Scientist: The target is a carboxypeptidase-like regulatory domain-containing protein from Gemmata sp. JC673.

Target sequence: MTRRNRSGPAALTLWACALALTGGCAPAAPKTVPLSGVVRVNGKPAARAKVFLTPLAPSDGRPVLPSAETGADGTFRVSTYLPDDGAPPGEYAVTVLWPTYAMSGSEEVEGPDRLKGRYNSVRSPAATVAVTEATRELPPLDLRLP

Starting minibinder: MDIDRLIKKVERYQAKFADSSDEEVRKLLHHMYRLLQHMKVDPELMEEYLRAIKEELKEVKGSEEARILRDLYYELEQFVERRRRERERQ

Here is the predicted structure of the unmutated complex.
């Protein structure tokens, strides 16, 4: 079983990464591109919204589930395998869930979707996007709530 | 048993293993979290993703961690199977 290289220091990366990247026997980590975006609802930032990318076409490889959660300013960074690593190139349906939050005893729980399911299905997504090796930012997700 | 309870359980293990030196443990918990979140949105793609998680479990090195993650996998599998049966009854 091939063990993953655990050296962290940037100074050693030049030496170890060259050998690790040329190691054809070890499976390569799936290639991702860093990917960010923003969610607005009625022109205002949507904090703590959940963003999901669902591949439109079957993959020859491991299926992927890129996702993100927006911060207070409505921005997000996509994670697929590790925090903030982005998403593999491909075409995705983008769906958004924007829950309410309530307390159940001492624990916070998610309540109903503020968007009432309007953007919560791959059959009626908030957007359809293409991610290429050069993509870094998704088009703004400007959503409407009547 | 509902999906929000499973999500909270996964979040607790994410916190417990946040400093784990086994990167596969952290990646698996993140993958399970994302799958559960996707299931709230669209449950139709779940069996392929479950299979991928099952294969990733083989890479976990610690025996306690592997047992915990395997138990989580079974809860997830049971939930996915129940949702599939509910759809078939319609």
């Amino acid at each position: 079983m091939t063990r993953r290289n655990r050296s962290g220091p940037a100074a050693l990366t030049l030496w170890a990464c060259a050998l690790a990247l040329t190691g054809g026997c070890a499976p390569a980590a799936p290639k991702t591109v860093p990917l960010s975006g923003v969610v607005r609802v009625n022109g205002k930032p949507a904090a703590r919204a959940k963003v999901f990318l669902t591949p439109l076409a079957p993959s020859d490889g491991r299926p992927v589930l890129p996702s993100a959660e927006t911060g207070a300013d409505g921005t997000f960074r996509v994670s697929t395998y590790l925090p903030d690593d982005g998403a593999p190139p491909g075409e995705y349906a983008v769906t958004v869930l924007w829950p309410t939050y309530a307390m159940s005893g001492s624990e916070e729980v998610e309540g109903p979707d503020r968007l009432k399911g309007r953007y919560n299905s791959v059959r009626s997504p908030a957007a359809t996007v293409a991610v290429t090796e050069a993509t870094r930012e998704l088009p703004p997700l400007d959503l409407r709530l009547p | 048993m509902d999906i929000d309870r499973l999500i909270k359980k996964v979040e607790r293990y994410q916190a417990k293993f946040a400093d784990s030196s086994d990167e596969e443990v952290r990646k698996l918990l993140h993958h399970m979290y994302r799958l559960l979140q996707h299931m709230k949105v669209d449950p139709e793609l779940m069996e392929e993703y479950l299979r991928a998680i099952k294969e990733e479990l083989k890479e976990v090195k610690g025996s306690e961690e592997a047992r915990i993650l395997r138990d989580l996998y079974y809860e997830l599998e049971q939930f996915v199977e129940r949702r599939r049966r509910e759809r078939e009854r319609q």

Colleague: Every structure and effect on binding described here comes from computation, not measurement.

Scientist: What does E24R do in the binder?

Colleague: Computed binding stays about level, so the starting design stands. Neither glutamate nor arginine at this helix 2 position keeps steady contact with the target.

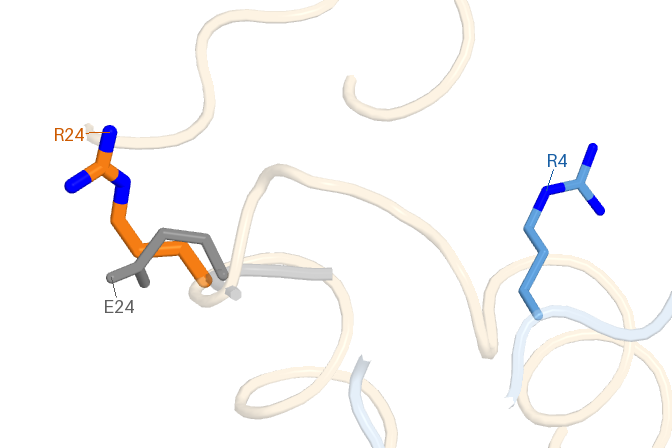
E24R near target R4, with the old side chain gray, the new one orange and target residues blue. Dashes in these pictures mark polar contacts in a single prediction; only those that persist from model to model count as bonds in the text.

Scientist: How about E23D/K40E?

Colleague: It ranks lower. Originally, binder E23 rests against target L82, and binder K40 forms a salt bridge with target E110. The variant cannot be placed reliably, but a glutamate facing E110 could turn attraction into repulsion.

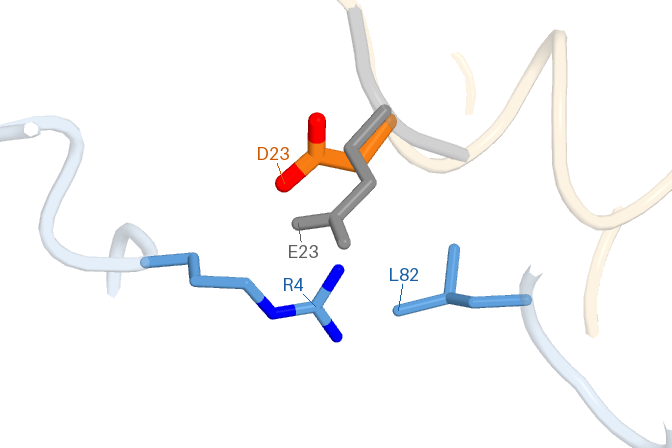
E23D overlaid on the earlier pose, beside target R4 and L82.

Scientist: And K27D/D42F?

Colleague: That is expected to reduce affinity. Binder K27 lies against target Y81 and L82, and binder loop residue D42 against target V122. Where their replacements sit is uncertain, and neither can be blamed alone.

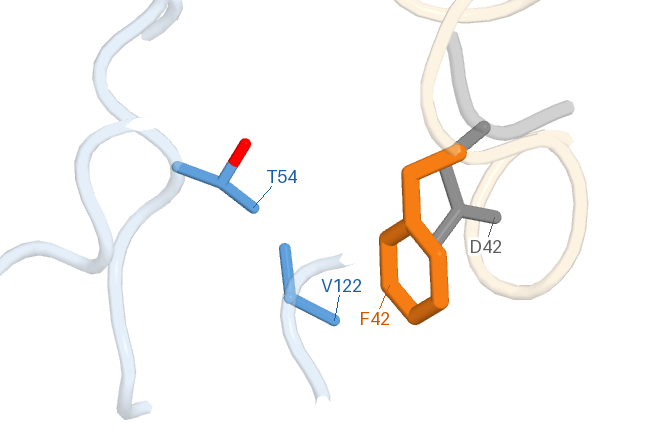
D42F with target T54 and V122.

Scientist: What happens with S21D/K40I?

Colleague: Computed binding goes down. Binder S21, in a loop, has no lasting target contact, while isoleucine at 40 cannot keep the salt bridge to target E110. That loss is a plausible cause, though the variant's placement is unreliable.

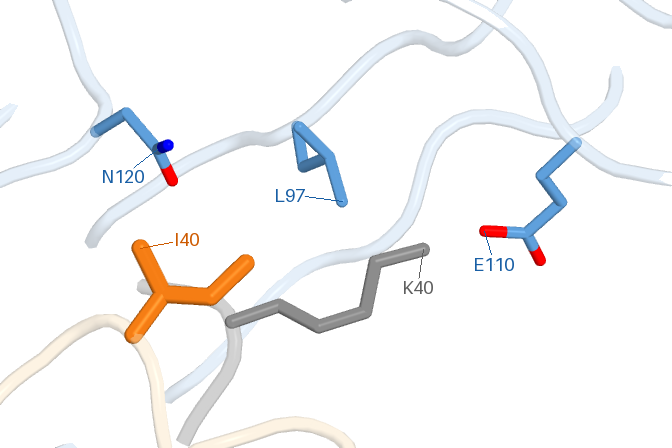
K40I overlaid on the earlier pose, among target L97, E110 and N120.

Scientist: What about E23R/E44I?

Colleague: The ranking hardly moves, and the starting design stays. The substitutions replace the binder residues that touch target L82 and pair with target R123. With no dependable model of the new complex, the contacts cannot explain this tolerance.

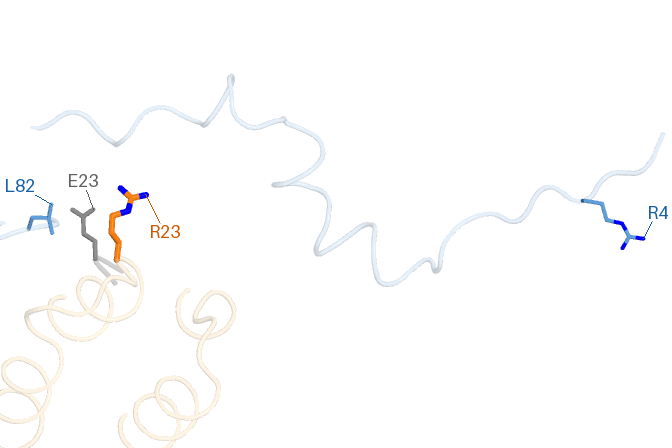
E23R beside target R4 and L82.

Scientist: And K40R alone?

Colleague: Predicted affinity is essentially unchanged, so lysine stays. Arginine preserves the salt bridge to target E110 and also leans on target L97, consistent with either positive side chain serving here.

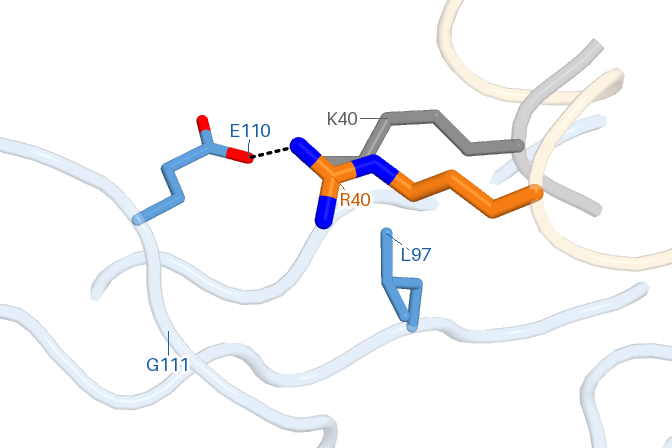
K40R with target L97, E110 and G111.

Scientist: How does R34T/G62D fare?

Colleague: It ranks higher and becomes the best design so far. On helix 2, binder R34 hydrogen-bonds to the backbone of target L65 and T80 and touches S67; threonine simply sits against L65. Binder loop position 62 has no steady contact either way. Perhaps a compact side chain fits more easily than a long, charged one, but this step does not separate the substitutions.

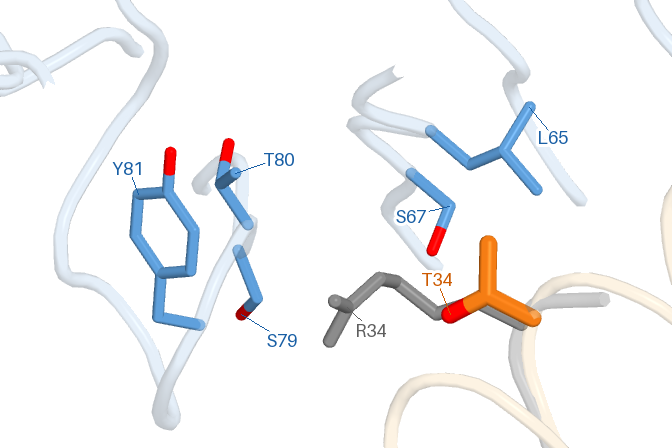
R34T among target L65, S67, S79, T80 and Y81.

Scientist: Building on that, what does Q37V/V41T do?

Colleague: Computed binding goes down. Binder Q37 lies against target K50 and F52, and binder V41 against target F52, L97 and N120. The new arrangement is uncertain, but shortening residue 37 or putting a hydroxyl in a largely hydrophobic patch could be costly.

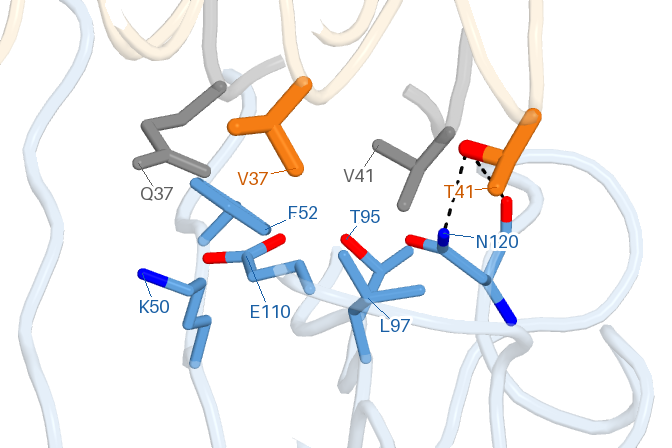
Q37V/V41T with target K50, F52, L97 and N120.

Scientist: And K8Y/E23S?

Colleague: This pair ranks lower. In the best design so far, K8 on helix 1 hydrogen-bonds to the backbone of target E108, and binder E23 touches target L82. The variant has no trustworthy placement, leaving the cause open.

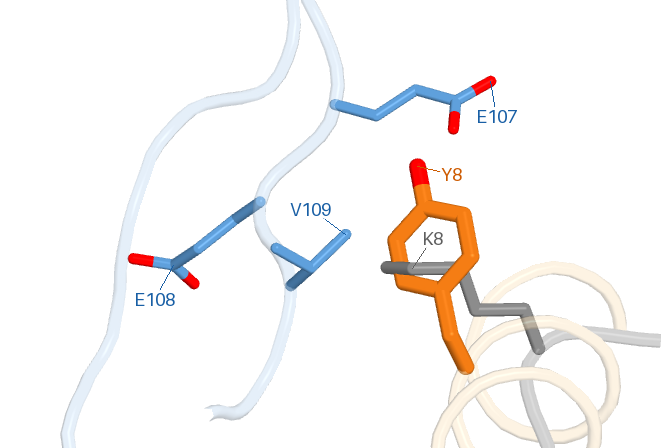
K8Y beside target E107, E108 and V109.

Scientist: What comes of L45Y/Y49K?

Colleague: It is expected to reduce affinity. Binder loop position 45 touches target T54 either way. On helix 3, however, binder Y49 covers target P63, V64 and L65 and hydrogen-bonds to the V64 backbone, whereas lysine only grazes target S59. Losing the ring over that nonpolar loop is the likelier cause.

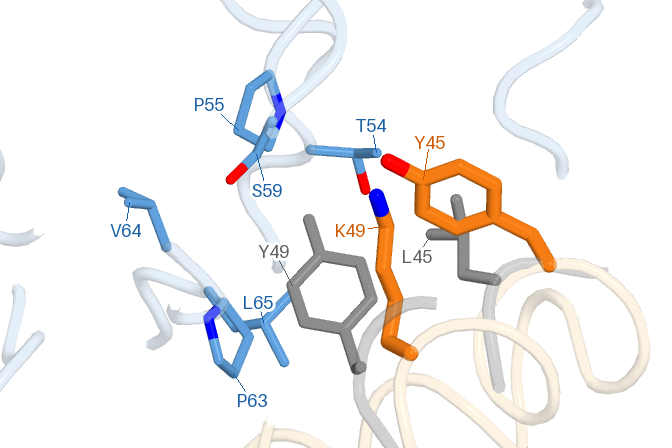
L45Y/Y49K with target T54, S59, P63, V64 and L65.

Scientist: What does D4Q do?

Colleague: Computed binding goes up sharply, making this the best design so far. On helix 1, binder D4 puts a negative charge near target E110. Neutral glutamine instead nestles against target V109 and E110 and hydrogen-bonds to the E110 backbone. The gain probably reflects both relief of repulsion and a new hold on that strand.

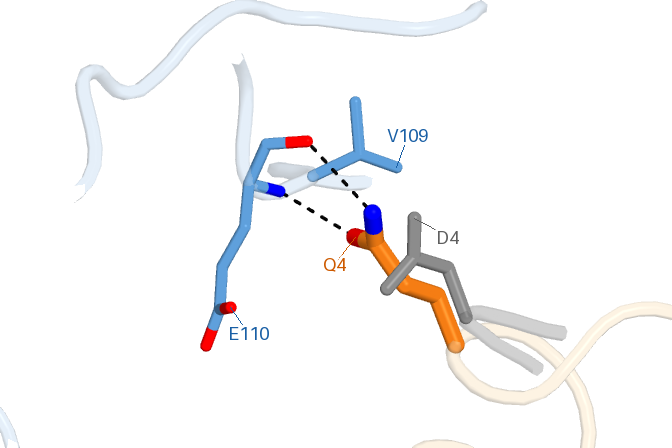
D4Q beside target V109 and E110.

Scientist: How about R26M/A52F?

Colleague: It ranks lower. Binder position 26 loses a faint contact with target L82. At 52, phenylalanine reaches target R62 as well as P63, which alanine already touches. Other contacts shift, with binder K27 leaving target Y81, so the bulkier residue may disturb how the helices sit.

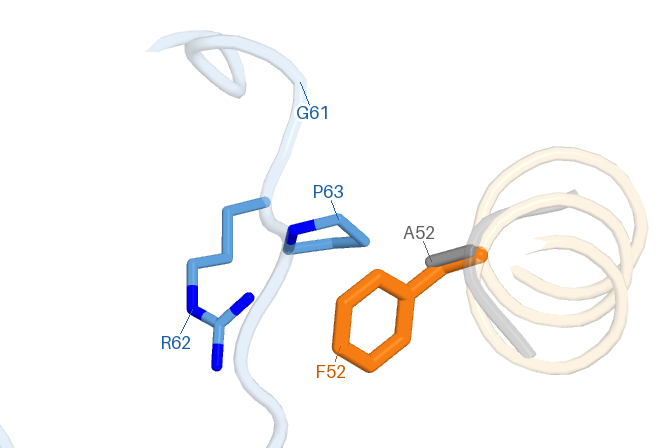
A52F with target G61, R62 and P63.

Scientist: And E44I/E56I?

Colleague: Computed binding goes down. Binder E44 loses its salt bridge to target R123, and binder E56 its bridge to target R62, which isoleucine only brushes. Since E44I also appears in a neutral step, E56I is the stronger suspect, though it is not isolated.

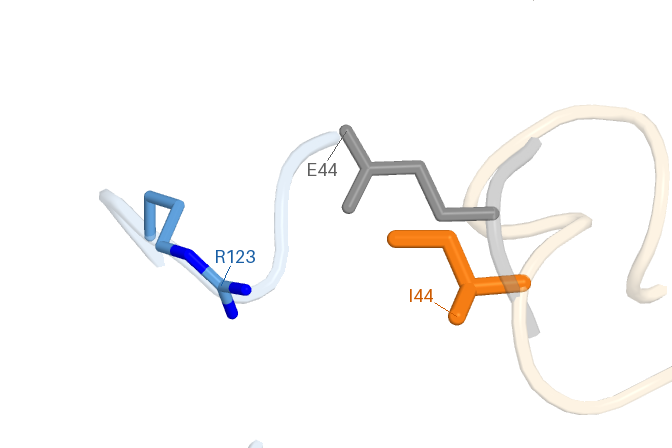
E44I near target R123.

Scientist: What is the effect of H30Q/H31M?

Colleague: It is expected to reduce affinity greatly. Binder H30 lies against target Y81 and L82, but glutamine keeps only Y81. Methionine loses H31's light touch on target R62 and P63, and binder K27 also leaves target L82. Helix 2 may be losing its grip on the L82 loop.

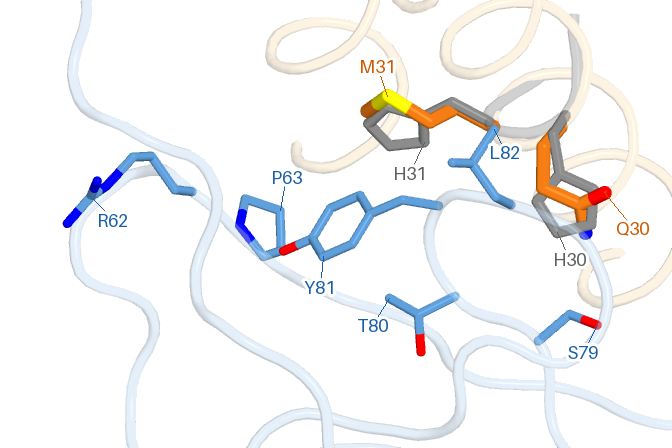
H30Q/H31M with target R62, P63, Y81 and L82.

Scientist: And K40I/E59L?

Colleague: That ranks far lower. Isoleucine gives up the salt bridge to target E110 and only skims target L97 and N120, while binder Q4 loses its hydrogen bond to the E110 backbone. Binder position 59 goes from no steady contact to grazing target P27. The losses around E110 seem the best explanation.

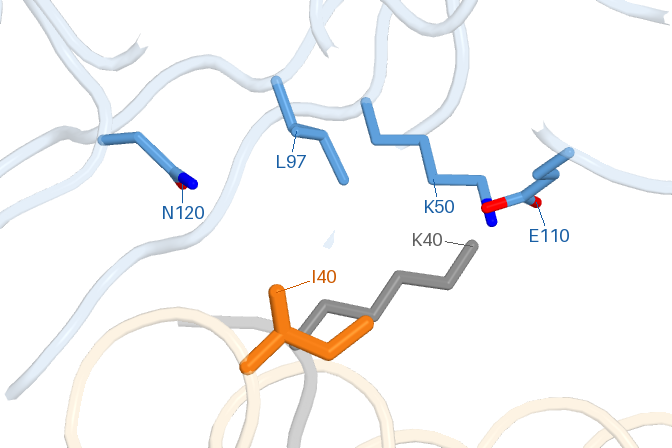
K40I among target K50, L97, E110 and N120.

Scientist: What happens with Q37E/L45F?

Colleague: It is expected to enhance affinity, and becomes the best design so far. Binder E37 stays against target F52 and adds a salt bridge to target K50, despite the like charge of target E110 nearby. Binder L45 scarcely reaches target T54, whereas phenylalanine settles on target P55 and P58; aromatic rings often pair well with prolines. Either substitution could supply the gain, which comes even as binder E44 loses its bridge to target R123.

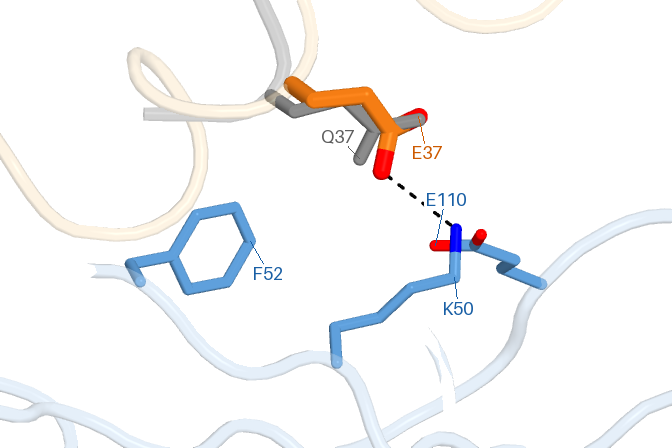
Q37E with target K50, F52 and E110.

Scientist: How does H30Q/E59K fare?

Colleague: Computed binding goes down steeply. Glutamine again keeps target Y81 but loses L82, and binder F45 slips off target P58. Binder position 59 has no steady contact before or after. Two large drops sharing H30Q suggest that the histidine ring matters.

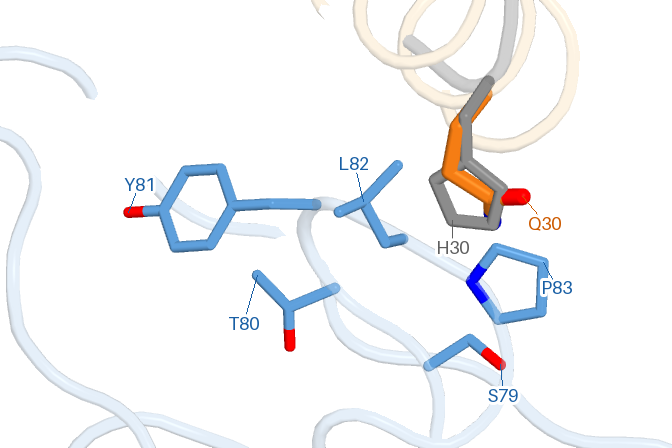
H30Q beside target S79, T80, Y81, L82 and P83.

Scientist: And T34N/A52Q?

Colleague: It ranks lower. Asparagine keeps threonine's contact with target L65 and adds hydrogen bonds to target S67 and the backbone of L65, S79 and T80. Glutamine, like alanine, touches target R62 and P63, but binder H31 and E56 lose contacts with R62. Crowding there, or the cost of burying polar groups, may outweigh the new bonds.

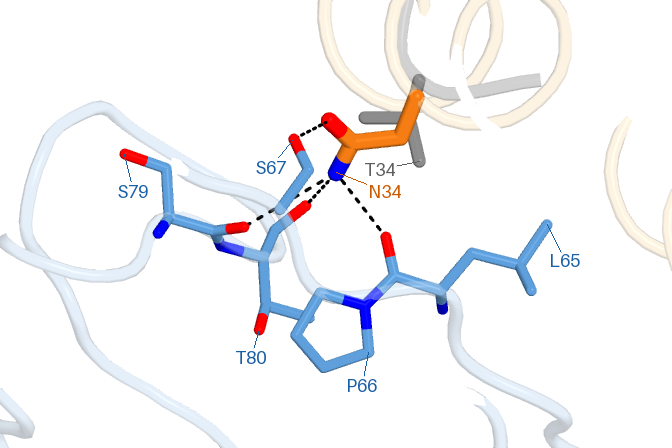
T34N among target L65, P66, S67, S79 and T80.

Scientist: Which design comes out best overall?

Colleague: The one carrying D4Q/R34T/Q37E/L45F/G62D. It ranks far higher than the start, and its interface is predicted with confidence.

Final sequence: MDIQRLIKKVERYQAKFADSSDEEVRKLLHHMYTLLEHMKVDPEFMEEYLRAIKEELKEVKDSEEARILRDLYYELEQFVERRRRERERQ

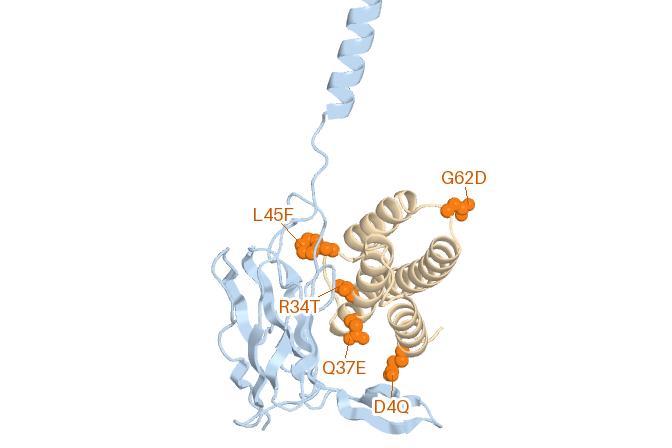
The final complex, with the target pale blue, the binder pale orange and side chains that differ from the start as orange spheres.

Scientist: So what does this target want from a binder?

Colleague: Around target E110, the predictions favor a neutral hydrogen-bonding glutamine at binder position 4, the only gain traced to a single substitution, and a positive side chain at 40. They also favor glutamates at binder 37 and 56, facing target K50 and R62.

For packing, they favor rings against the target's loops: binder H30 on target Y81 and L82, binder F45 on target P55 and P58, and binder Y49 along target R62 to L65. Binder H38 and V41 cover target F52, while compact residues seem to suit binder 34 and 52. Most of these preferences are inferred from paired substitutions, and H38 is never varied.

The predictions argue against acidic residues at binder 4 or 40, isoleucine at 40, giving up the rings at 30 or 49, and extra bulk at 52. Added hydrogen bonds alone do not guarantee a higher ranking.